Designing a minibinder against a Methylomonas DUF4376 domain-containing protein

Our target is a DUF4376 domain-containing protein from Methylomonas: MGFYIDGSGLYYEGDRIDPSDIEVEQRPSSAFIYVDGSWVADLSALKSKKLASLKALLQSAIVVGIESEALGSPHAYPTALTDQANLNGLVTETLLPGAAAEFKFWCADSAGNWLRRAHTAEQIRQVGIDVATHIKAQQSHYEALLISVENAEDVDSVAAVVW

We start from this 73-residue minibinder: MSLIDFFKDYLANTPPNSLAYIFAQVLLIRAEDSGGSFSLDDVEKFLEDLKKKKYVPLFDIEDLIKAVEKYKQ

Backbone model:
């Protein structure tokens, strides 16, 4: 197992393909380029990698669920994409003529008991507000971190941007 | 198998955008960013915190929990 740069500047690992390929130390990550005999951080590539990581952290932060008191006491509500879609469908239904008297949605009480519980139109709309508030807060945090990555001028400044 | 290799393999075999996938991505990110300081103990703490939050139905992440238990052994 060796580490090489070919004649076109492409990095590969394994057996030497061409006798003229340059043997190098292992690439630290895909965000590094080989310049004048050493691995140098590509700031643009590091920023792109950081942005992808922050996007994954945003997704995680959104889907961990929320607490809402829409039912008169604290209940935990799921916020996975399918839960959001189902909730949005119910909230939309409350805004249309002939809406049902109750809207059942999964939530857990303080003891951790998950049930599909009945909500009034106003209660399900309050859950919708609480989920939207949570998502907006996470998006705002992400937006601030994107700005910090954009403004970073060196490797250490990019690395310092964390969720 | 390293912790990083374990999560890369797990992600390759897990439906994208499932909760298990999303949380495994976070664990991989933390492991890669740590320079080697993110351990199996940290993974277990993360999963325990998810279990305690009551906001995440455990059946949605049970596959990930079982996979980590097998890796531990």
């Amino acid at each position: 197992m060796g580490f090489y740069i070919d004649g076109s500047g492409l990095y590969y690992e394994g057996d030497r393909i061409d006798p003229s390929d340059i043997e190098v130390e292992q690439r630290p990550s895909s965000a590094f380029i080989y310049v004048d005999g050493s691995w140098v951080a590509d700031l643009s590539a590091l920023k792109s990698k950081k942005l992808a990581s922050l996007k994954a952290l945003l997704q995680s932060a959104i889907v961990v669920g929320i607490e809402s008191e829409a039912l008169g006491s604290p209940h935990a509500y799921p916020t996975a994409l399918t839960d959001q879609a189902n909730l949005n469908g119910l909230v939309t239904e409350t805004l249309l003529p002939g809406a049902a008297a109750e809207f059942k949605f999964w939530c857990a009480d303080s003891a951790g008991n998950w049930l599909r519980r009945a909500h009034t139109a106003e209660q399900i709309r309050q859950v919708g507000i609480d989920v939207a508030t949570h998502i907006k807060a996470q998006q705002s945090h992400y937006e601030a971190l994107l700005i910090s990555v954009e403004n970073a001028e060196d490797v250490d400044s990019v690395a310092a941007v964390v969720w | 198998m390293s912790l990083i290799d374990f999560f890369k393999d797990y992600l390759a075999n897990t439906p994208p955008n499932s909760l298990a996938y999303i949380f495994a991505q976070v664990l991989l990110i933390r492991a890669e960013d740590s320079g080697g300081s993110f351990s199996l103990d940290d993974v277990e703490k993360f999963l325990e915190d998810l279990k305690k939050k009551k906001y995440v139905p455990l059946f949605d992440i049970e596959d990930l929990i079982k996979a980590v238990e097998k890796y531990k052994q």

Every structure and every verdict on binding here comes from computation, not measurement.

1. We begin with F23W and E32D, both in the binder's second helix. Phe23 rests on the target's Val63 and Val64, while Glu32 grazes its Lys49. In this model, the pair appears to leave the binder far worse at binding, so we keep the starting design. No reliable pose emerges. Tryptophan may be too bulky, but we have no contacts to check.

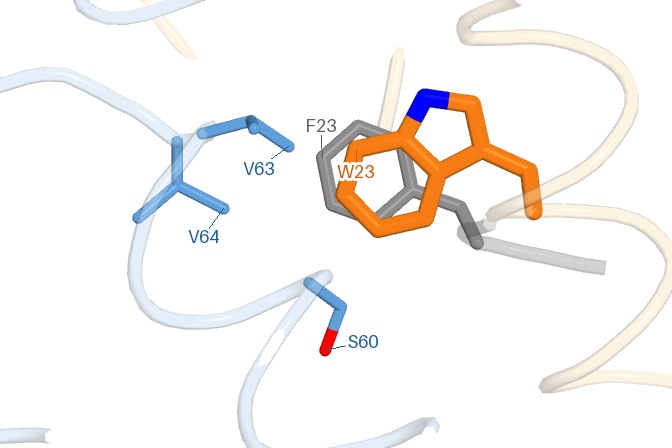
F23W beside target Ser60, Val63 and Val64, with the old side chain gray, the new one orange and target residues blue. Here and below, any dashes link polar atoms that lie close in one sampled model; a bond that most other predictions lack is treated as absent in the text.

2. Next come V26A and D33E, on the same helix. Val26 sits against target Leu57, and Asp33 has no steady partner. The predicted binding call is a large improvement, and both replacements carry forward. Ala26 only brushes target Leu57 and Ser60, Glu33 forms a salt bridge with target Lys50, and binder Lys54 gains target Ala111. The longer acid probably reaches the lysine more easily, while alanine may let the helix settle.

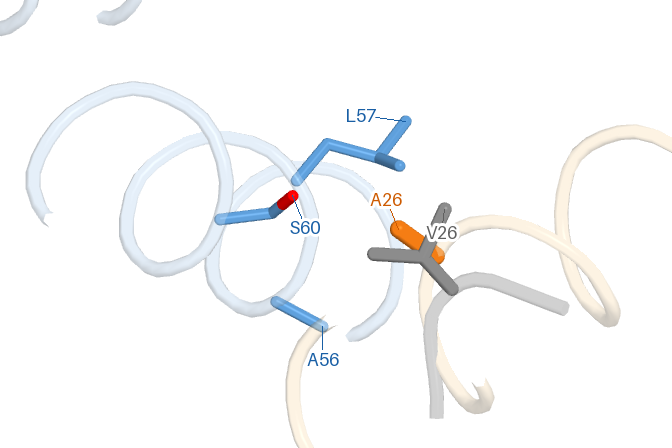
V26A with target Ala56, Leu57 and Ser60.

3. Now take A26R and V56L. Ala26 lies lightly against target Leu57 and Ser60, and Val56, in a binder loop, covers target Val64. If tested, this variant is predicted to come out far behind the best design so far. Arg26 contacts both neighbors and hydrogen-bonds to Ser60, and Leu56 keeps Val64, but binder Phe23 loses target Val63. Arginine's bulk may disturb the helix's fit.

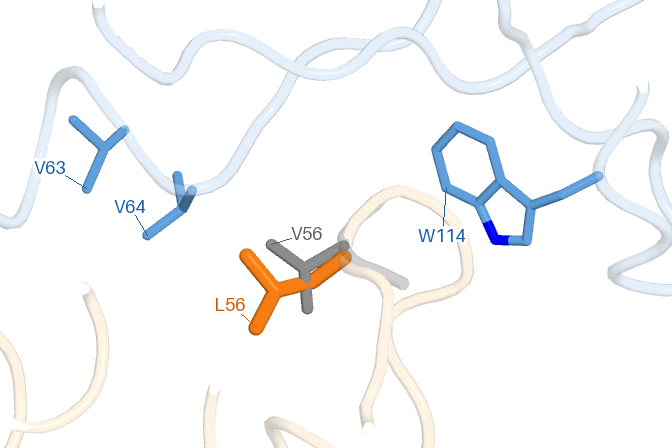
V56L with target Val63, Val64 and Trp114.

4. This trial pairs F23H with R30Y. Phe23 lies on target Val63 and Val64, and Arg30 skims target Leu57 and Trp163. The consequence is that predicted binding roughly holds, and neither replacement is kept. His23 hydrogen-bonds to target Ser60 and retains Val64 but not Val63, while Tyr30 settles on Leu57. Contacts also appear elsewhere, without a clear net benefit.

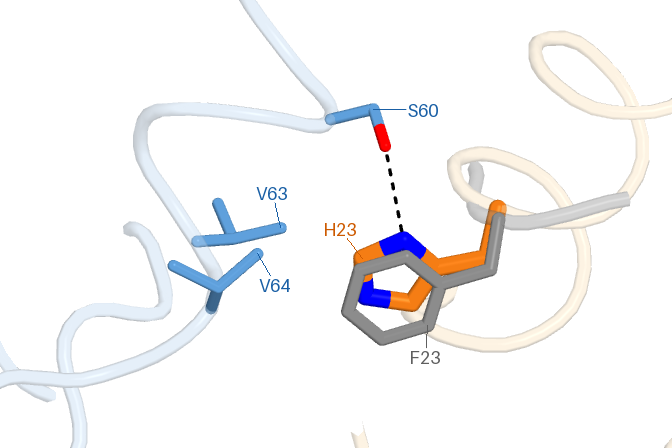
F23H with target Ser60, Val63 and Val64.

5. F23H returns, this time with I29V. Phe23 covers the same two target valines, and Ile29 meets target Ser53 and Leu57. Note that this pair is expected to strengthen the complex, so we keep both. His23 hydrogen-bonds to target Ser60 while holding both valines, and Val29 retains its partners. Binder Arg30, Glu33 and Leu50 gain target Leu57, Ser53 and Val64, respectively. Histidine plausibly suits this partly polar patch, though neither replacement is tested alone.

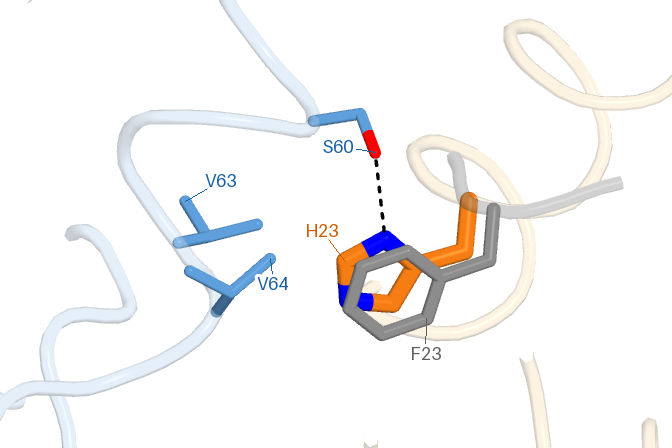
F23H among target Ser60, Val63 and Val64.

6. We turn to R30Y and Y55L. Arg30 leans on target Leu57, and the binder's loop residue Tyr55 now only skims target Glu67, Ala76 and Trp114. By the calculation, the pair appears about neutral, and we leave it behind. Tyr30 keeps Leu57, Leu55 grazes target Val63, Val64 and Trp114, and binder Pro57 loses Trp114. One loose loop arrangement seems to replace another.

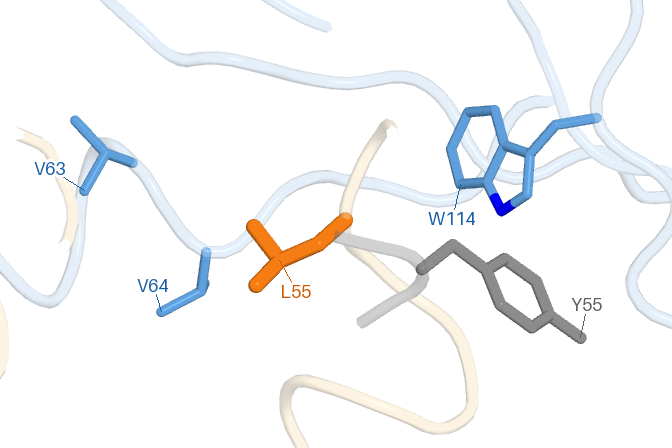
Y55L with target Val63, Val64 and Trp114, the old binder overlaid on the new pose.

7. Here Y55L comes with F46Y, in the binder's third helix. Phe46 brushes target Ser60, and Tyr55 has the light contacts just described. In this model, the binder appears worse at binding than the best design so far. Leu55 reaches target Gly65 and Tyr46 still brushes Ser60, but binder His23 loses target Ser60 and Val63. The added hydroxyl may interfere with histidine's hydrogen bond.

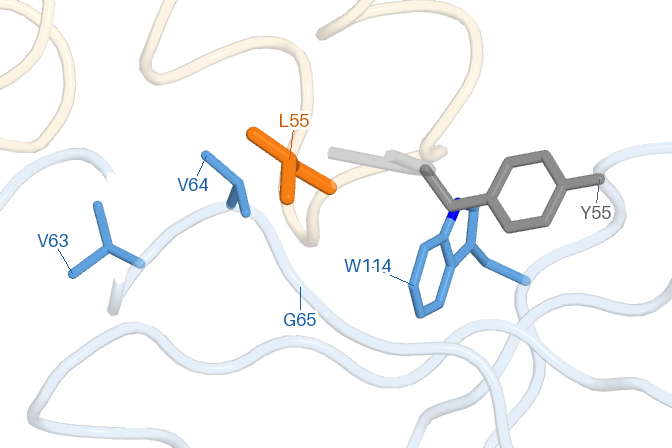
Y55L with target Val63, Val64, Gly65 and Trp114, the old binder overlaid on the new pose.

8. Now Y55L joins V56I. Tyr55 skims target Glu67, Ala76 and Trp114, and Val56 by now only grazes target Val63, Val64 and Trp114. The computed binding call is essentially unchanged, so neither is adopted. Leu55 rests on target Gly65 and Ala76, and Ile56 on Val64, but binder His23 loses both target valines. Gains in the loop may cancel losses along the helix.

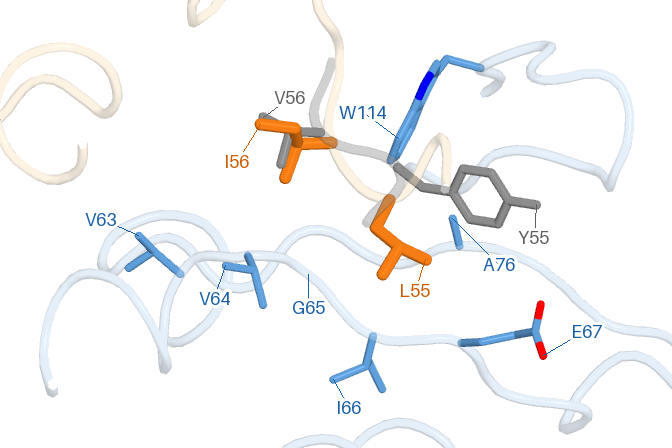
Y55L and V56I with target Val63, Val64, Gly65, Ile66, Glu67, Ala76 and Trp114.

9. Consider L19V together with Y55L and V56I. Leu19, in the second helix, contacts target Val63, while Tyr55 and Val56 touch the target loosely. If tested, this trio is expected to come out far ahead of the best design so far, and all three carry forward. Val19 meets target Ala80, and binder Asn17 gains target Leu81. Leu55 spreads over target Gly65, Ile66, Glu67 and Ala76, and Ile56 takes target Val64, which binder His23 releases. Only L19V separates this trial from the previous one, so the shorter side chain probably lets helix and loop fit at once.

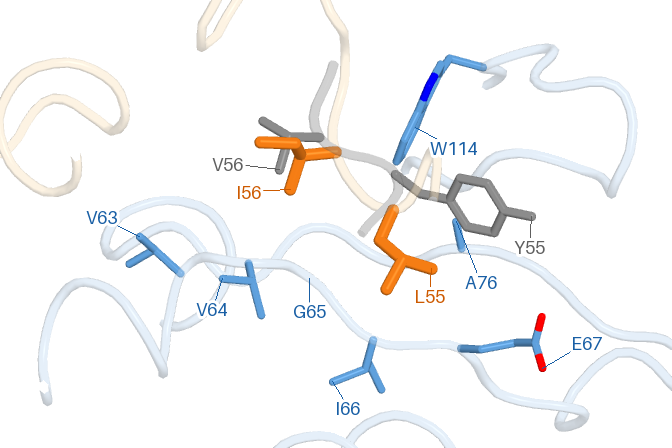
Y55L and V56I beside target Val63, Val64, Gly65, Ile66, Glu67, Ala76 and Trp114.

10. Back on the second helix, we have A26D and V29I. Ala26 brushes target Ala56, Leu57 and Ser60, and Val29 contacts target Ser53 and Leu57. The consequence is that predicted binding worsens sharply, and we drop both. Asp26 hydrogen-bonds to Ser60 and presses on Leu57, and Ile29 keeps its partners, but binder Asn17, Arg30 and Leu50 lose their packing. Burying a charge beside leucine is probably costly.

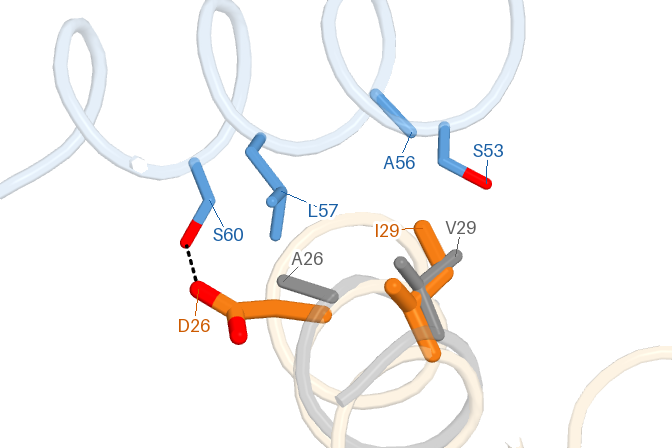
V29I and A26D with target Ser53, Ala56, Leu57 and Ser60.

11. Next are E33Q and F46L. Glu33 pairs with target Lys50 and hydrogen-bonds to target Ser53, while Phe46 grazes target Ser60. Note that these replacements are expected to weaken the complex greatly, so neither stays. Gln33 only skims those partners, Leu46 makes no lasting contact, and the pose shifts, giving up contacts with target Leu81 and Ile66. Losing the salt bridge is a likely cause, though Leu46 may also alter the binder's own packing.

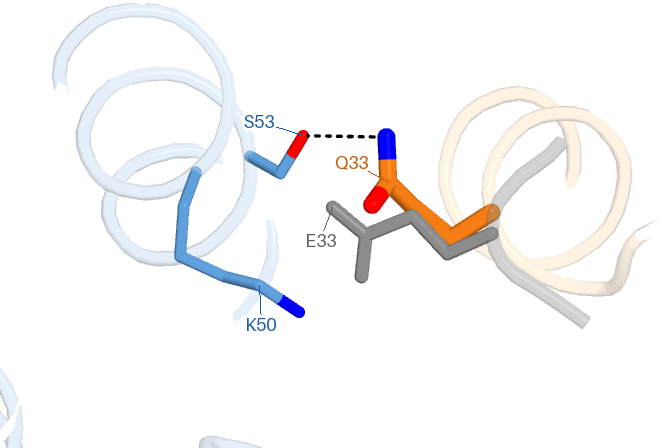
E33Q with target Lys50 and Ser53.

12. In the binder loop, we try K54R and L55V. Lys54 brushes target Ala76, Ala111, Gly112 and Trp114, and Leu55 covers target Gly65 through Glu67 and Ala76. By the calculation, the pair appears to compromise binding severely, and we set it aside. Arg54 hydrogen-bonds to the backbone of target Ser110 and contacts Gly112, but Val55 merely grazes target Val64 and Trp114, and binder Asn17 loses target Leu81. Valine seems too short to fill leucine's place.

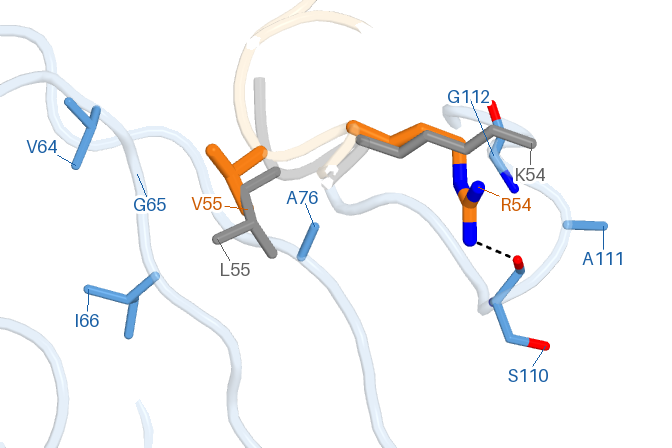
L55V and K54R with target Val64, Gly65, Ile66, Ala76, Ser110, Ala111 and Gly112.

13. This trial combines Q25N, K54Y and I56L. Gln25, on the second helix, rests on target Ala56, Lys54 has its glancing contacts, and Ile56 sits on target Val64. In this model, the binder appears far worse at binding than the best design so far. It docks differently: Asn25 disengages, Tyr54 hydrogen-bonds to target Ser60 and contacts Val64, and Leu56 meets target Val64, Gly65 and Trp114. Tyrosine may be competing for the helix's site.

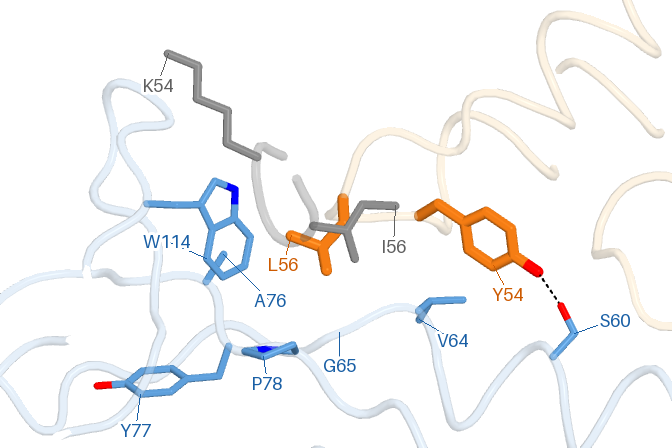
I56L and K54Y with target Ser60, Val64, Gly65, Ala76, Tyr77, Pro78 and Trp114.

14. Now come E33K and P57E. Glu33 holds target Lys50 and Ser53, and the loop's Pro57 lies against target Trp114. The predicted binding call is much weaker, and both are discarded. There is no trustworthy pose to inspect, but Lys33 could repel target Lys50, and removing proline could loosen the loop.

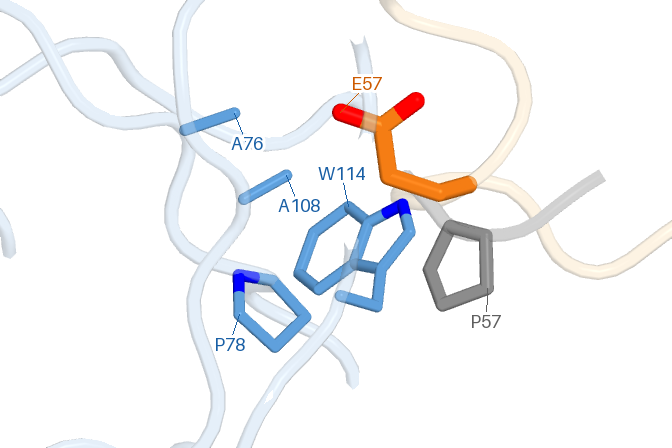
P57E with target Ala76, Pro78, Ala108 and Trp114, the variant overlaid on the earlier design's pose.

15. Take V29L and K54L. Val29 sits against target Ser53 and Leu57, and Lys54 skims the area around target Gly112. If tested, this variant is predicted to fall far behind the best design so far. In a different pose, Leu29 meets target Lys49 and Lys50, and Leu54 finds no steady partner. Leucine's shape may fit position 29 less well than the beta-branched valine or isoleucine, though K54L could also contribute.

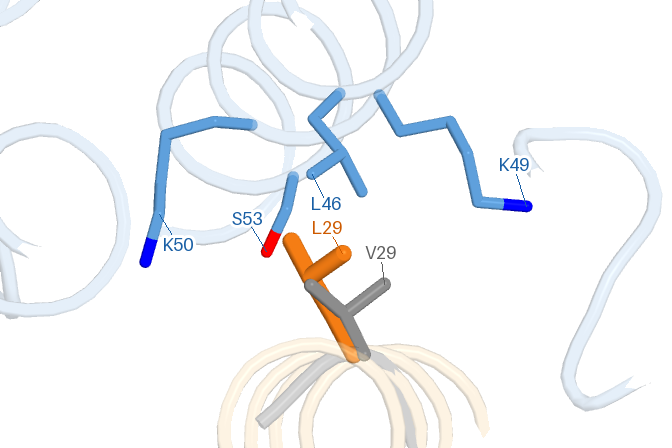
V29L with target Leu46, Lys49, Lys50 and Ser53, the old binder overlaid on the new pose.

16. Here we have H23N, A26V and P57K. His23 hydrogen-bonds to target Ser60 and contacts target Val63, Ala26 brushes target Ala56, Leu57 and Ser60, and Pro57 meets target Trp114. By the calculation, the trio appears to compromise binding severely, and none is kept. No dependable pose is found, so contacts cannot tell us which replacement is responsible.

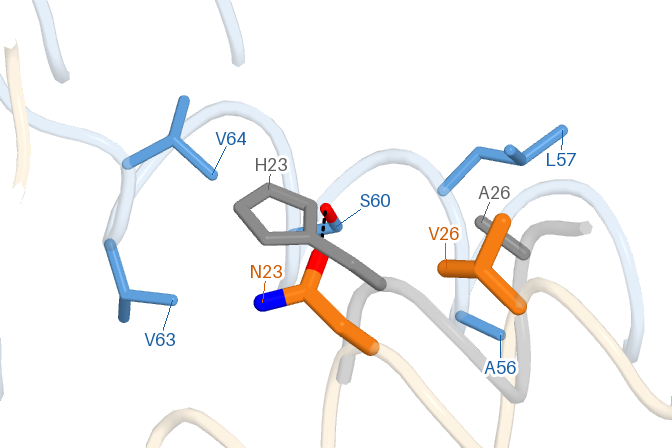
H23N and A26V with target Ala56, Leu57, Ser60, Val63 and Val64.

The best design overall comes from trial 9 and is predicted to bind far better than the start. It carries L19V, F23H, V26A, I29V, D33E, Y55L and V56I: MSLIDFFKDYLANTPPNSVAYIHAQALLVRAEESGGSFSLDDVEKFLEDLKKKKLIPLFDIEDLIKAVEKYKQ

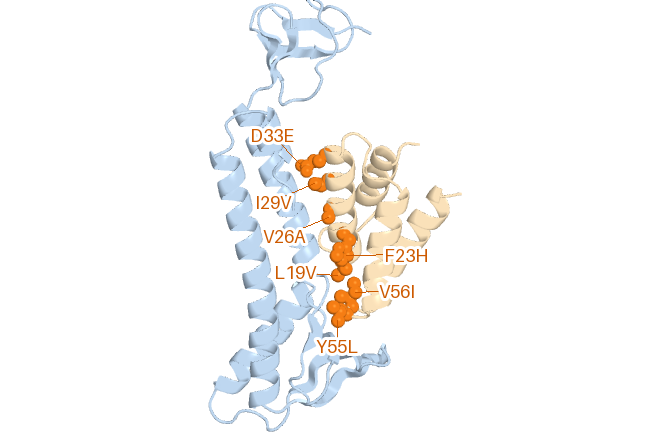
The final complex, target pale blue and binder pale orange, with side chains that differ from the start as orange spheres.

So what does this target want? The predictions favor a binder helix lying along target Lys50 to Val63. On that helix they favor glutamate at 33 for target Lys50 and Ser53, a compact valine at 29, a small alanine at 26, and histidine at 23 for target Ser60. Binder Ile22, Gln25 and Arg30 add packing, as does Leu50 from the third helix. In the loop, they favor hydrophobic Leu55 and Ile56 over target Val64 to Glu67, provided Val19 accompanies them, and Pro57 against target Trp114.

The predictions disfavor large or charged residues at binder position 26, losing the negative charge at 33, leucine at 29, valine at 55, and replacing Lys54 or Pro57. Each of those changes comes with others, so individual blame remains an inference. They also warn against judging by one new hydrogen bond, since several variants gain one while losing packing elsewhere.